Side-chain swaps in a minibinder against a DUF5666 domain

The target is a DUF5666 domain-containing protein from Nitrospirota: MVSRLLLLTCFLISTTASAQDGGRHVLGTVTAIDEKHIEVRTPKGAAVSVKLTKQARFKDKDNPRSTEPPAVGDRVIIEATKENKILIAREVHYSSAAKKALLAAP

We start from this minibinder: NKIRKRMKRFLRRRKKKFVKIYKKNPKAMLVLNSLFTEMITAVEKGEIFDIMLTMMEFEDFLQAAKEQGLITKADRKAFKAFLKRFRRLFRRLQ

Computed backbone of the complex, before any changes:
Amino acid sequence: MVSRLLLLTCFLISTTASAQDGGRHVLGTVTAIDEKHIEVRTPKGAAVSVKLTKQARFKDKDNPRSTEPPAVGDRVIIEATKENKILIAREVHYSSAAKKALLAAP
Amino acid sequence: NKIRKRMKRFLRRRKKKFVKIYKKNPKAMLVLNSLFTEMITAVEKGEIFDIMLTMMEFEDFLQAAKEQGLITKADRKAFKAFLKRFRRLFRRLQ
């Protein structure tokens, strides 16, 4: 609990210091994704829904030339704006490598 | 730029230390080696979000190693201290 809170606090302080025009960062793990929305579970367990538009950009840390969206289970950091109480993705940074699954394999 | 060089030096020293802990588990050693290499690359490029994503992957690695009984209490404490110190350096980068 303490180490996860410290990580969240450190990350949030950094991102809020750089936030502009109502910019938000949503971080966590993808729980669902389709053409219209991406659902993220935060480290505290909250579910956050972010709207996807055609303007959303996807950046895969492990495949920088890819434009593919993340899969369920991927770690993500979403740069979003808030309009009319709705979060709208501008850029989705994620990691497609399953390093945790590799360690868990017998 | 001086901060990035310090971060890379710190990561290289810790990579040598922590990777040896898992030498009897080749999969864990490969994962940890890959994580350090990715972090050094992200720091070299100044890719802020890649650094943050890789830090989350380090936390996931630590949790999985704990769950599988691959890490002692002392080693877990040392790993957490490494991550705390790295986060301090990262905050200076921004």
């Amino acid at each position: 609990m303490v180490s996860r809170l410290l990580l969240l606090t450190c990350f949030l302080i950094s991102t809020t210091a750089s936030a502009q025009d109502g910019g938000r960062h949503v971080l966590g793990t993808v729980t669902a994704i389709d053409e219209k929305h991406i659902e993220v579970r935060t480290p505290k367990g909250a579910a956050v829904s972010v709207k996807l538009t055609k303007q959303a950009r996807f950046k895969d840390k492990d495949n920088p030339r890819s434009t593919e969206p993340p899969a369920v289970g991927d770690r993500v950091i979403i740069e979003a704006t808030k309009e009319n109480k709705i979060l709208i993705a501008r850029e989705v940074h994620y990691s497609s490598a399953a390093k945790k699954a590799l360690l868990a394999a017998p | 730029n001086k901060i990035r060089k310090r971060m890379k030096r710190f990561l290289r020293r810790r990579k040598k230390k922590f990777v040896k802990i898992y030498k009897k588990n080749p999969k864990a050693m490969l994962v940890l080696n890959s994580l350090f290499t990715e972090m050094i690359t992200a720091v070299e490029k100044g890719e802020i979000f890649d650094i943050m994503l890789t830090m989350m992957e380090f936390e996931d690695f630590l949790q999985a190693a704990k769950e599988q009984g691959l890490i002692t209490k002392a080693d877990r404490k040392a790993f957490k201290a490494f991550l705390k110190r790295f986060r301090r350096l990262f905050r200076r980068l921004q």

Every structure and every change in binding described here is a computer prediction, not an experimental observation.

Variant 1. Per the model, methionine in place of the binder's Leu53, with valine in place of Phe61, probably impairs recognition of the target. Leu53, on helix 3, lies against the target's Lys61, Arg75, Val76, Ile77, His93 and Tyr94. Methionine reaches Ser95 but lets go of Val76 and His93, while the smaller valine trades the target's Leu103 for Lys99 and Lys100. Either swap could loosen the packing. The starting design remains our baseline.

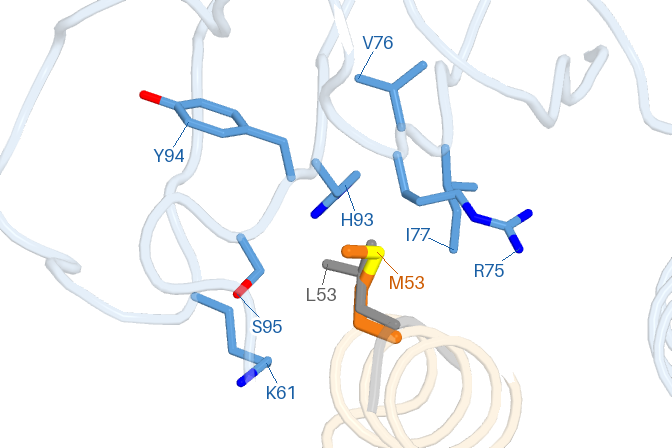
Methionine in place of Leu53, with the old side chain gray, the new one orange and target residues, including Val76, Ile77 and His93, blue. Only one of the repeated predictions is pictured each time, with dashes for its possible hydrogen bonds; only those that persist from model to model count as bonds in the text.

Variant 2. Should we adopt tryptophan in place of Asp50 and glutamate in place of Gln63, the target is expected to be held more weakly. Both sit on helix 3. Tryptophan keeps aspartate's contact with the target's Lys61 and adds Pro64, while position 63 only grazes the target either way. The extra contact brings no net gain, and we keep neither swap.

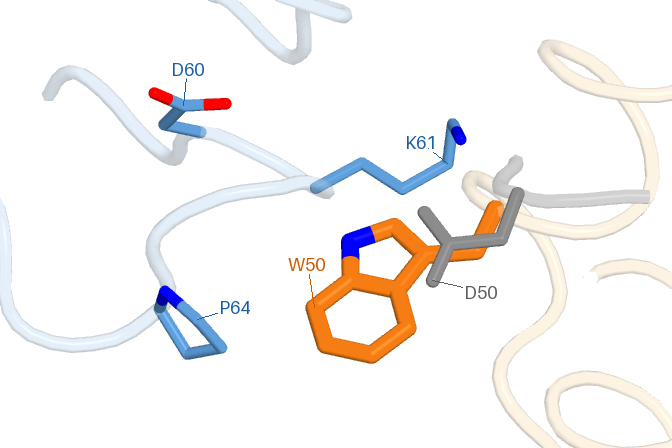
Tryptophan in place of Asp50, with the target's Asp60, Lys61 and Pro64.

Variant 3. With phenylalanine in place of Leu53 and tryptophan in place of Arg87, the binder is predicted to bind much worse. The ring at 53 retains most of leucine's neighbors but misses the target's Val76. On helix 4, Arg87 rests against the target's Leu7 and Cys10, whereas tryptophan finds no lasting partner. The binder's Glu38 also loses its salt bridge to Lys99. We cannot divide the blame, and the baseline stands.

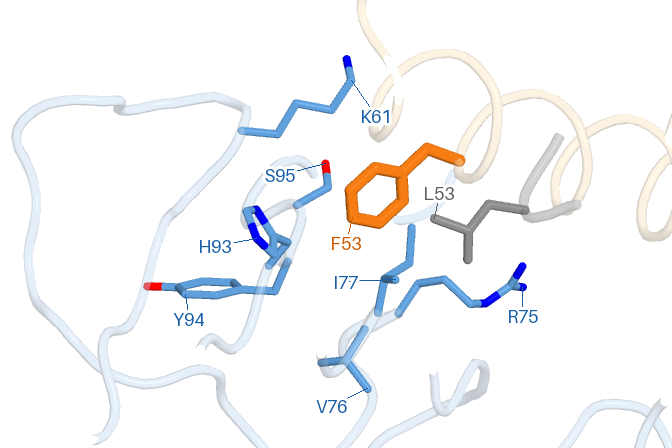
Phenylalanine in place of Leu53, with the target's Arg75, Val76, Ile77, His93 and Tyr94.

Variant 4. In the model, isoleucine in place of Val31, with arginine in place of Glu38, probably impairs recognition severely. These are helix 2 positions. Val31 touches the target's Lys99 and Leu102, and Glu38 forms salt bridges with Lys61 and Lys99. The variant has no reliable placement, so we cannot read its contacts, but a positive charge between those lysines would plausibly be repelled. We discard the pair.

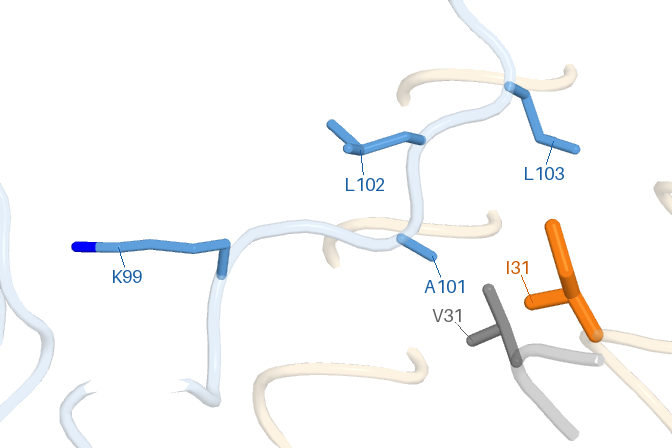
Isoleucine in place of Val31, with the target's Lys99, Leu102 and Leu103.

Variant 5. If we take lysine in place of Met52 and glutamate in place of Thr54, the computed grip on the target is about equally tight. Lysine keeps methionine's contact with the target's Ile77 but gives up Phe11. Glutamate turns a faint touch on the target's Lys61 into a salt bridge, yet also approaches the negative Asp62. Gains and losses may cancel, and the baseline is unchanged.

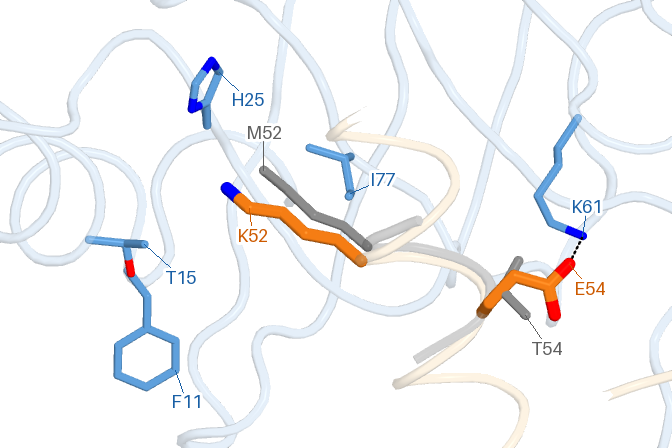
Lysine in place of Met52 and glutamate in place of Thr54, with the target's Phe11, Lys61 and Ile77.

Variant 6. Asparagine in place of Asp50 makes the binder bind much as before, according to the prediction. The neutral amide leans on the target's Lys61 just as the acid does, which suggests that a negative charge is dispensable here. We stay with aspartate.

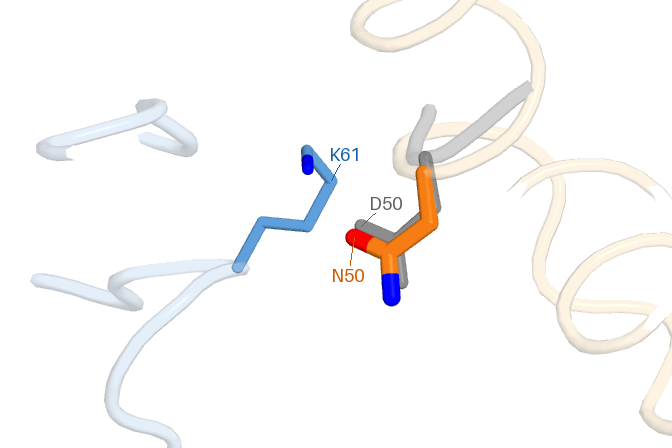
Asparagine in place of Asp50, beside the target's Lys61.

Variant 7. Per the model, glutamate in place of Gln63, now alone, probably leaves recognition intact. Glutamine only brushes the target's Arg4, and glutamate has no consistent partner, so little is at stake. The baseline stays, but we learn that the loss in variant 2 probably comes from the bulky tryptophan at 50.

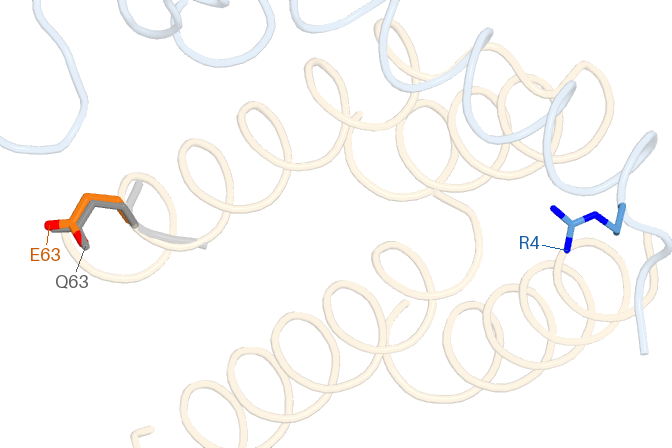
Glutamate in place of Gln63, with the target's Arg4.

Variant 8. Should glycine go in place of Glu38 and tyrosine in place of Leu53, the target is expected to be held far more weakly. The model finds no trustworthy arrangement for the complex. Glycine removes the acid that pairs with the target's lysines and tends to destabilize helices, while tyrosine may fit poorly in leucine's site. Either could be responsible, and we drop both.

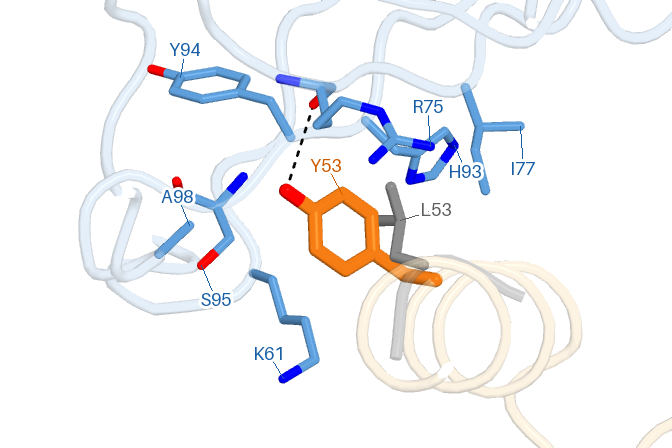
Tyrosine in place of Leu53, with the target's Arg75, Ile77, His93 and Tyr94.

Variant 9. Phenylalanine in place of Leu53, this time with lysine in place of Arg87, makes predicted binding much worse. The ring touches all of leucine's partners, but the binder's Glu57 loses its salt bridge to the target's Lys61. Lysine leaves the target's Leu7 and Cys10 and merely skims Leu8. Perhaps the ring disturbs its neighbors, though both phenylalanine variants also remove Arg87. We keep the baseline.

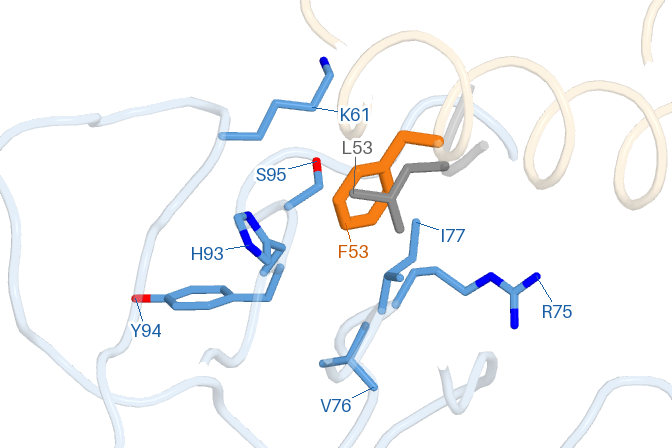
Phenylalanine in place of Leu53, with the target's Lys61, Val76, Ile77 and Tyr94.

Variant 10. By the model's account, glutamine in place of Thr54 probably leaves recognition as it is. The longer side chain makes a hydrogen bond to the target's Lys61, which threonine hardly reaches. That lysine already pairs with the binder's Glu38 and Glu57, so another polar partner may add little. Threonine stays.

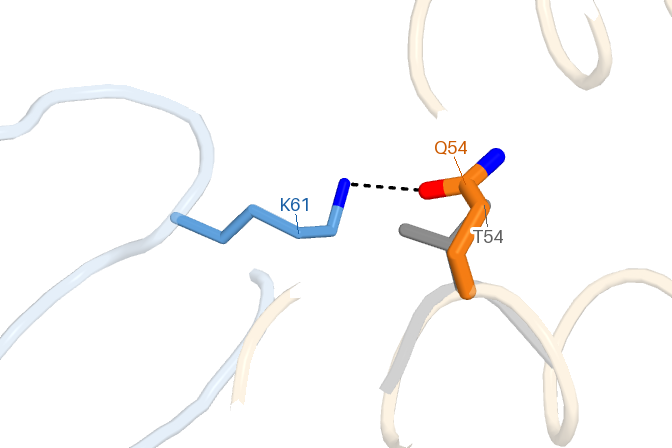
Glutamine in place of Thr54, beside the target's Lys61.

Variant 11. With methionine in place of Leu53 and tryptophan in place of Met56, the modelled hold on the target is far weaker. Tryptophan keeps Met56's contacts with the target's Leu27, Gly28 and Arg75 and adds Ile77. However, the binder shifts, position 53 retains only Ile77 and Tyr94, and the bridge from Glu38 to Lys99 disappears. The large ring may be wedging helix 3 out of position. Neither swap is retained.

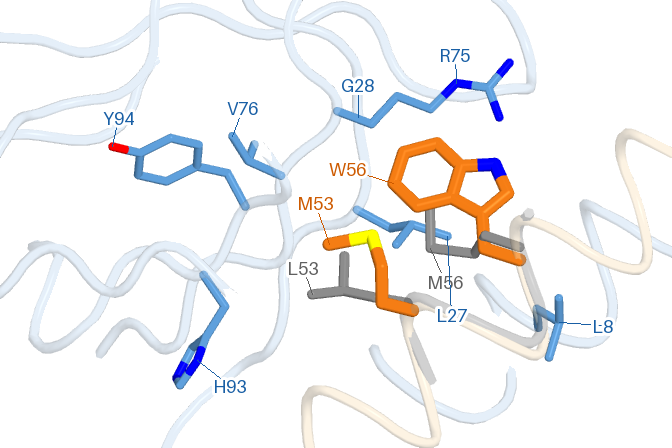
Methionine in place of Leu53 and tryptophan in place of Met56, with the target's Leu27, Gly28, Arg75 and Tyr94.

Variant 12. Aspartate in place of Glu38, with tyrosine in place of Phe49, makes the binder bind better in the prediction. The shorter acid preserves the bridges to the target's Lys61 and Lys99. Tyrosine, on helix 3, keeps phenylalanine's packing against His25, Ile77, Glu79 and His93, and adds hydrogen bonds to His25 and Glu79. A hydroxyl plausibly suits these polar strand residues, although the swaps are not tested apart. Both enter the baseline.

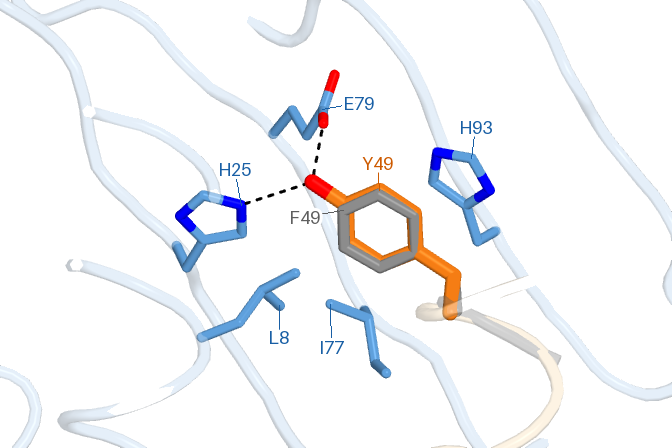
Tyrosine in place of Phe49, with the target's His25, Ile77, Glu79 and His93.

Variant 13. Per the model, serine in place of Thr54, with tyrosine in place of Glu57, probably impairs recognition. Serine loses a marginal contact. Tyrosine gives up glutamate's salt bridge to the target's Lys61 and hydrogen bond to Ser95, and instead lies against Arg75 and Ala98, bonding to the Arg75 backbone. The binder moves, and its Asp38 parts from Lys99. The lost charge pairs seem the likeliest cost, and we keep neither swap.

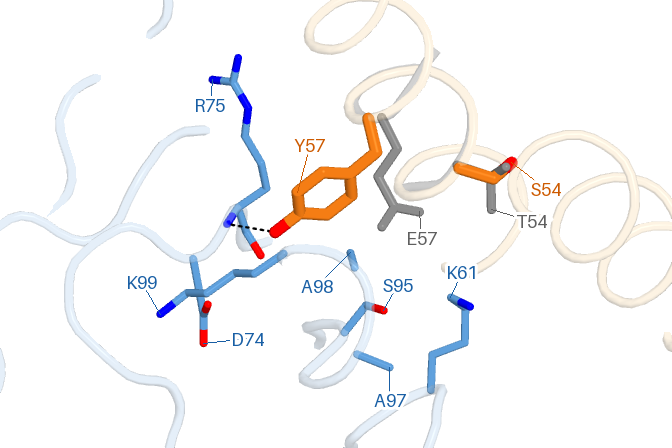
Tyrosine in place of Glu57 and serine in place of Thr54, with the target's Lys61, Arg75, Ser95 and Ala98.

Variant 14. Should we adopt isoleucine in place of both Val31 and Ala64, the target is expected to be held more tightly. Ile31 adds the target's Leu103 to valine's contacts. Ile64, on helix 3, extends alanine's contact with Leu103 to Lys100 and Ala104, and the binder's Ser34 gains a hydrogen bond to Lys99. The larger hydrophobic side chains probably enclose this target helix better. Both join the baseline, and Arg38 now looks the likelier culprit in variant 4.

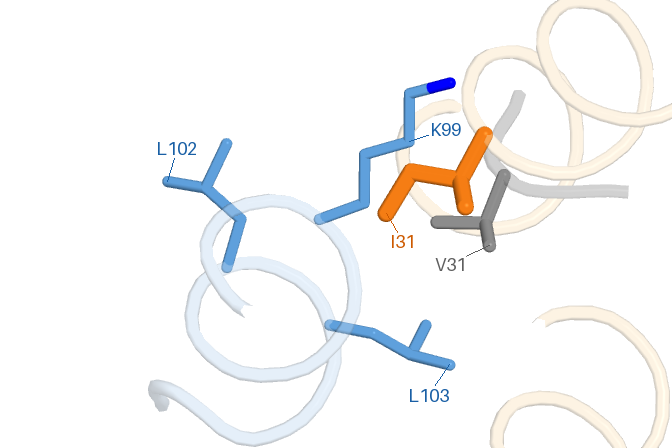
Isoleucine in place of Val31, with the target's Lys99, Leu102 and Leu103.

Variant 15. Glutamine in place of Met52 improves predicted binding. Old and new side chains both rest on the target's Ile77, so the local contacts do not explain the gain. The binder does settle differently, and its Gln68 regains a hydrogen bond to the Leu103 backbone that the previous variant lacks. We carry glutamine forward.

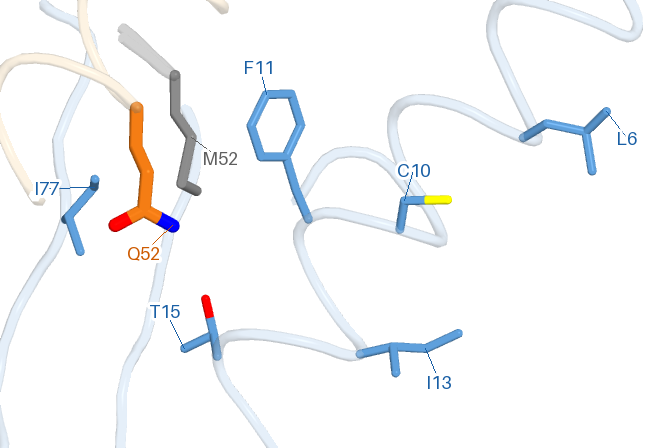
Glutamine in place of Met52, with the target's Phe11 and Ile77.

Variant 16. In the model, aspartate in place of Ser34 probably impairs recognition. The hydrogen bond to the target's Lys99 becomes a salt bridge, but the binder's Lys27 and Gln68 both lose contacts with Leu103. Asp38 is just one turn along helix 2 and already serves Lys99, so a second acid may crowd it with like charge. Serine stays.

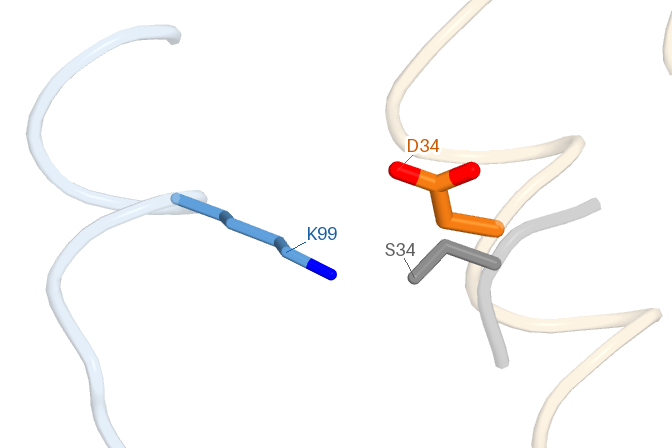
Aspartate in place of Ser34, beside the target's Lys99.

Variant 17. If arginine goes in place of Lys27 and lysine in place of Arg91, the computed hold on the target is weaker. On helix 2, arginine keeps lysine's hydrogen bonds to the backbone of the target's Leu102 and Ala105, but no longer lies against Leu102 and Leu103. Position 91 has no stable contact either way, so that lost packing is the more likely cause. The baseline stands.

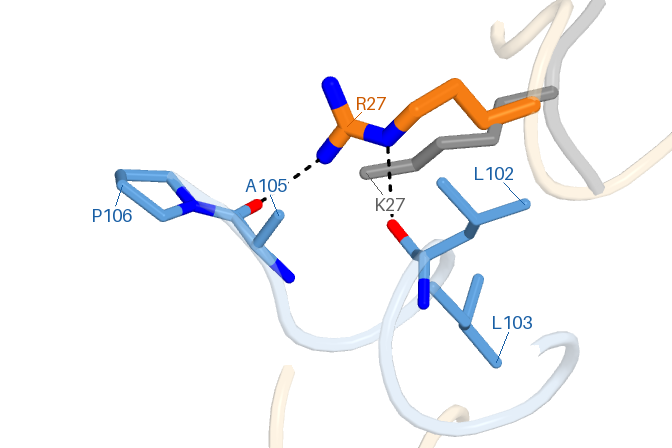
Arginine in place of Lys27, with the target's Leu102, Leu103 and Ala105.

The best design overall is variant 15, which carries Ile31, Asp38, Tyr49, Gln52 and Ile64. Its interface is modelled with confidence, and it is predicted to bind far better than the start.

Here is its sequence: NKIRKRMKRFLRRRKKKFVKIYKKNPKAMLILNSLFTDMITAVEKGEIYDIQLTMMEFEDFLQIAKEQGLITKADRKAFKAFLKRFRRLFRRLQ

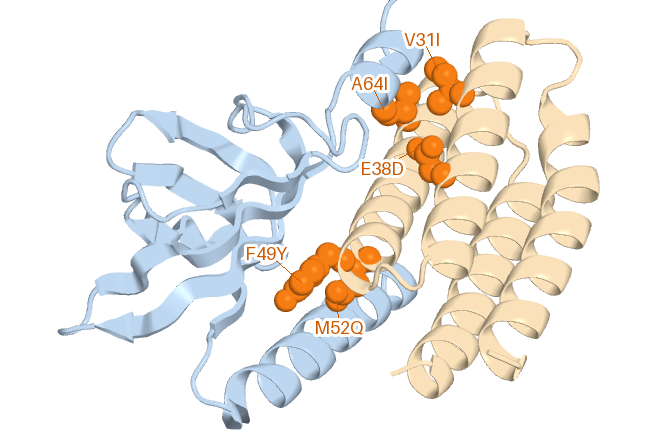
The final complex, with the target pale blue, the binder pale orange and side chains that differ from the start as orange spheres.

So what does this target want? Against its strands, the predictions favor leucine at binder position 53, methionine at 56, glutamine at 52, and a tyrosine at 49 that can both pack and hydrogen-bond. Around the target's Leu102 and Leu103, they favor hydrophobic side chains, namely Ile31, Phe61 and Ile64, with Lys27 and Gln68 bonding to the backbone. The target's Lys61, Arg75, Lys99 and Lys100 are met by acids at binder positions 38, 57 and 60, with a neutral serine at 34.

The predictions argue against reversing or removing the charge at 38, losing the acid at 57, adding one at 34, or putting bulky rings at 50 or 56. Every variant that replaces Leu53 also fares worse, though each has a second swap, as do most of these examples. An added contact helps little here if it costs the packing and charge pairs already in place.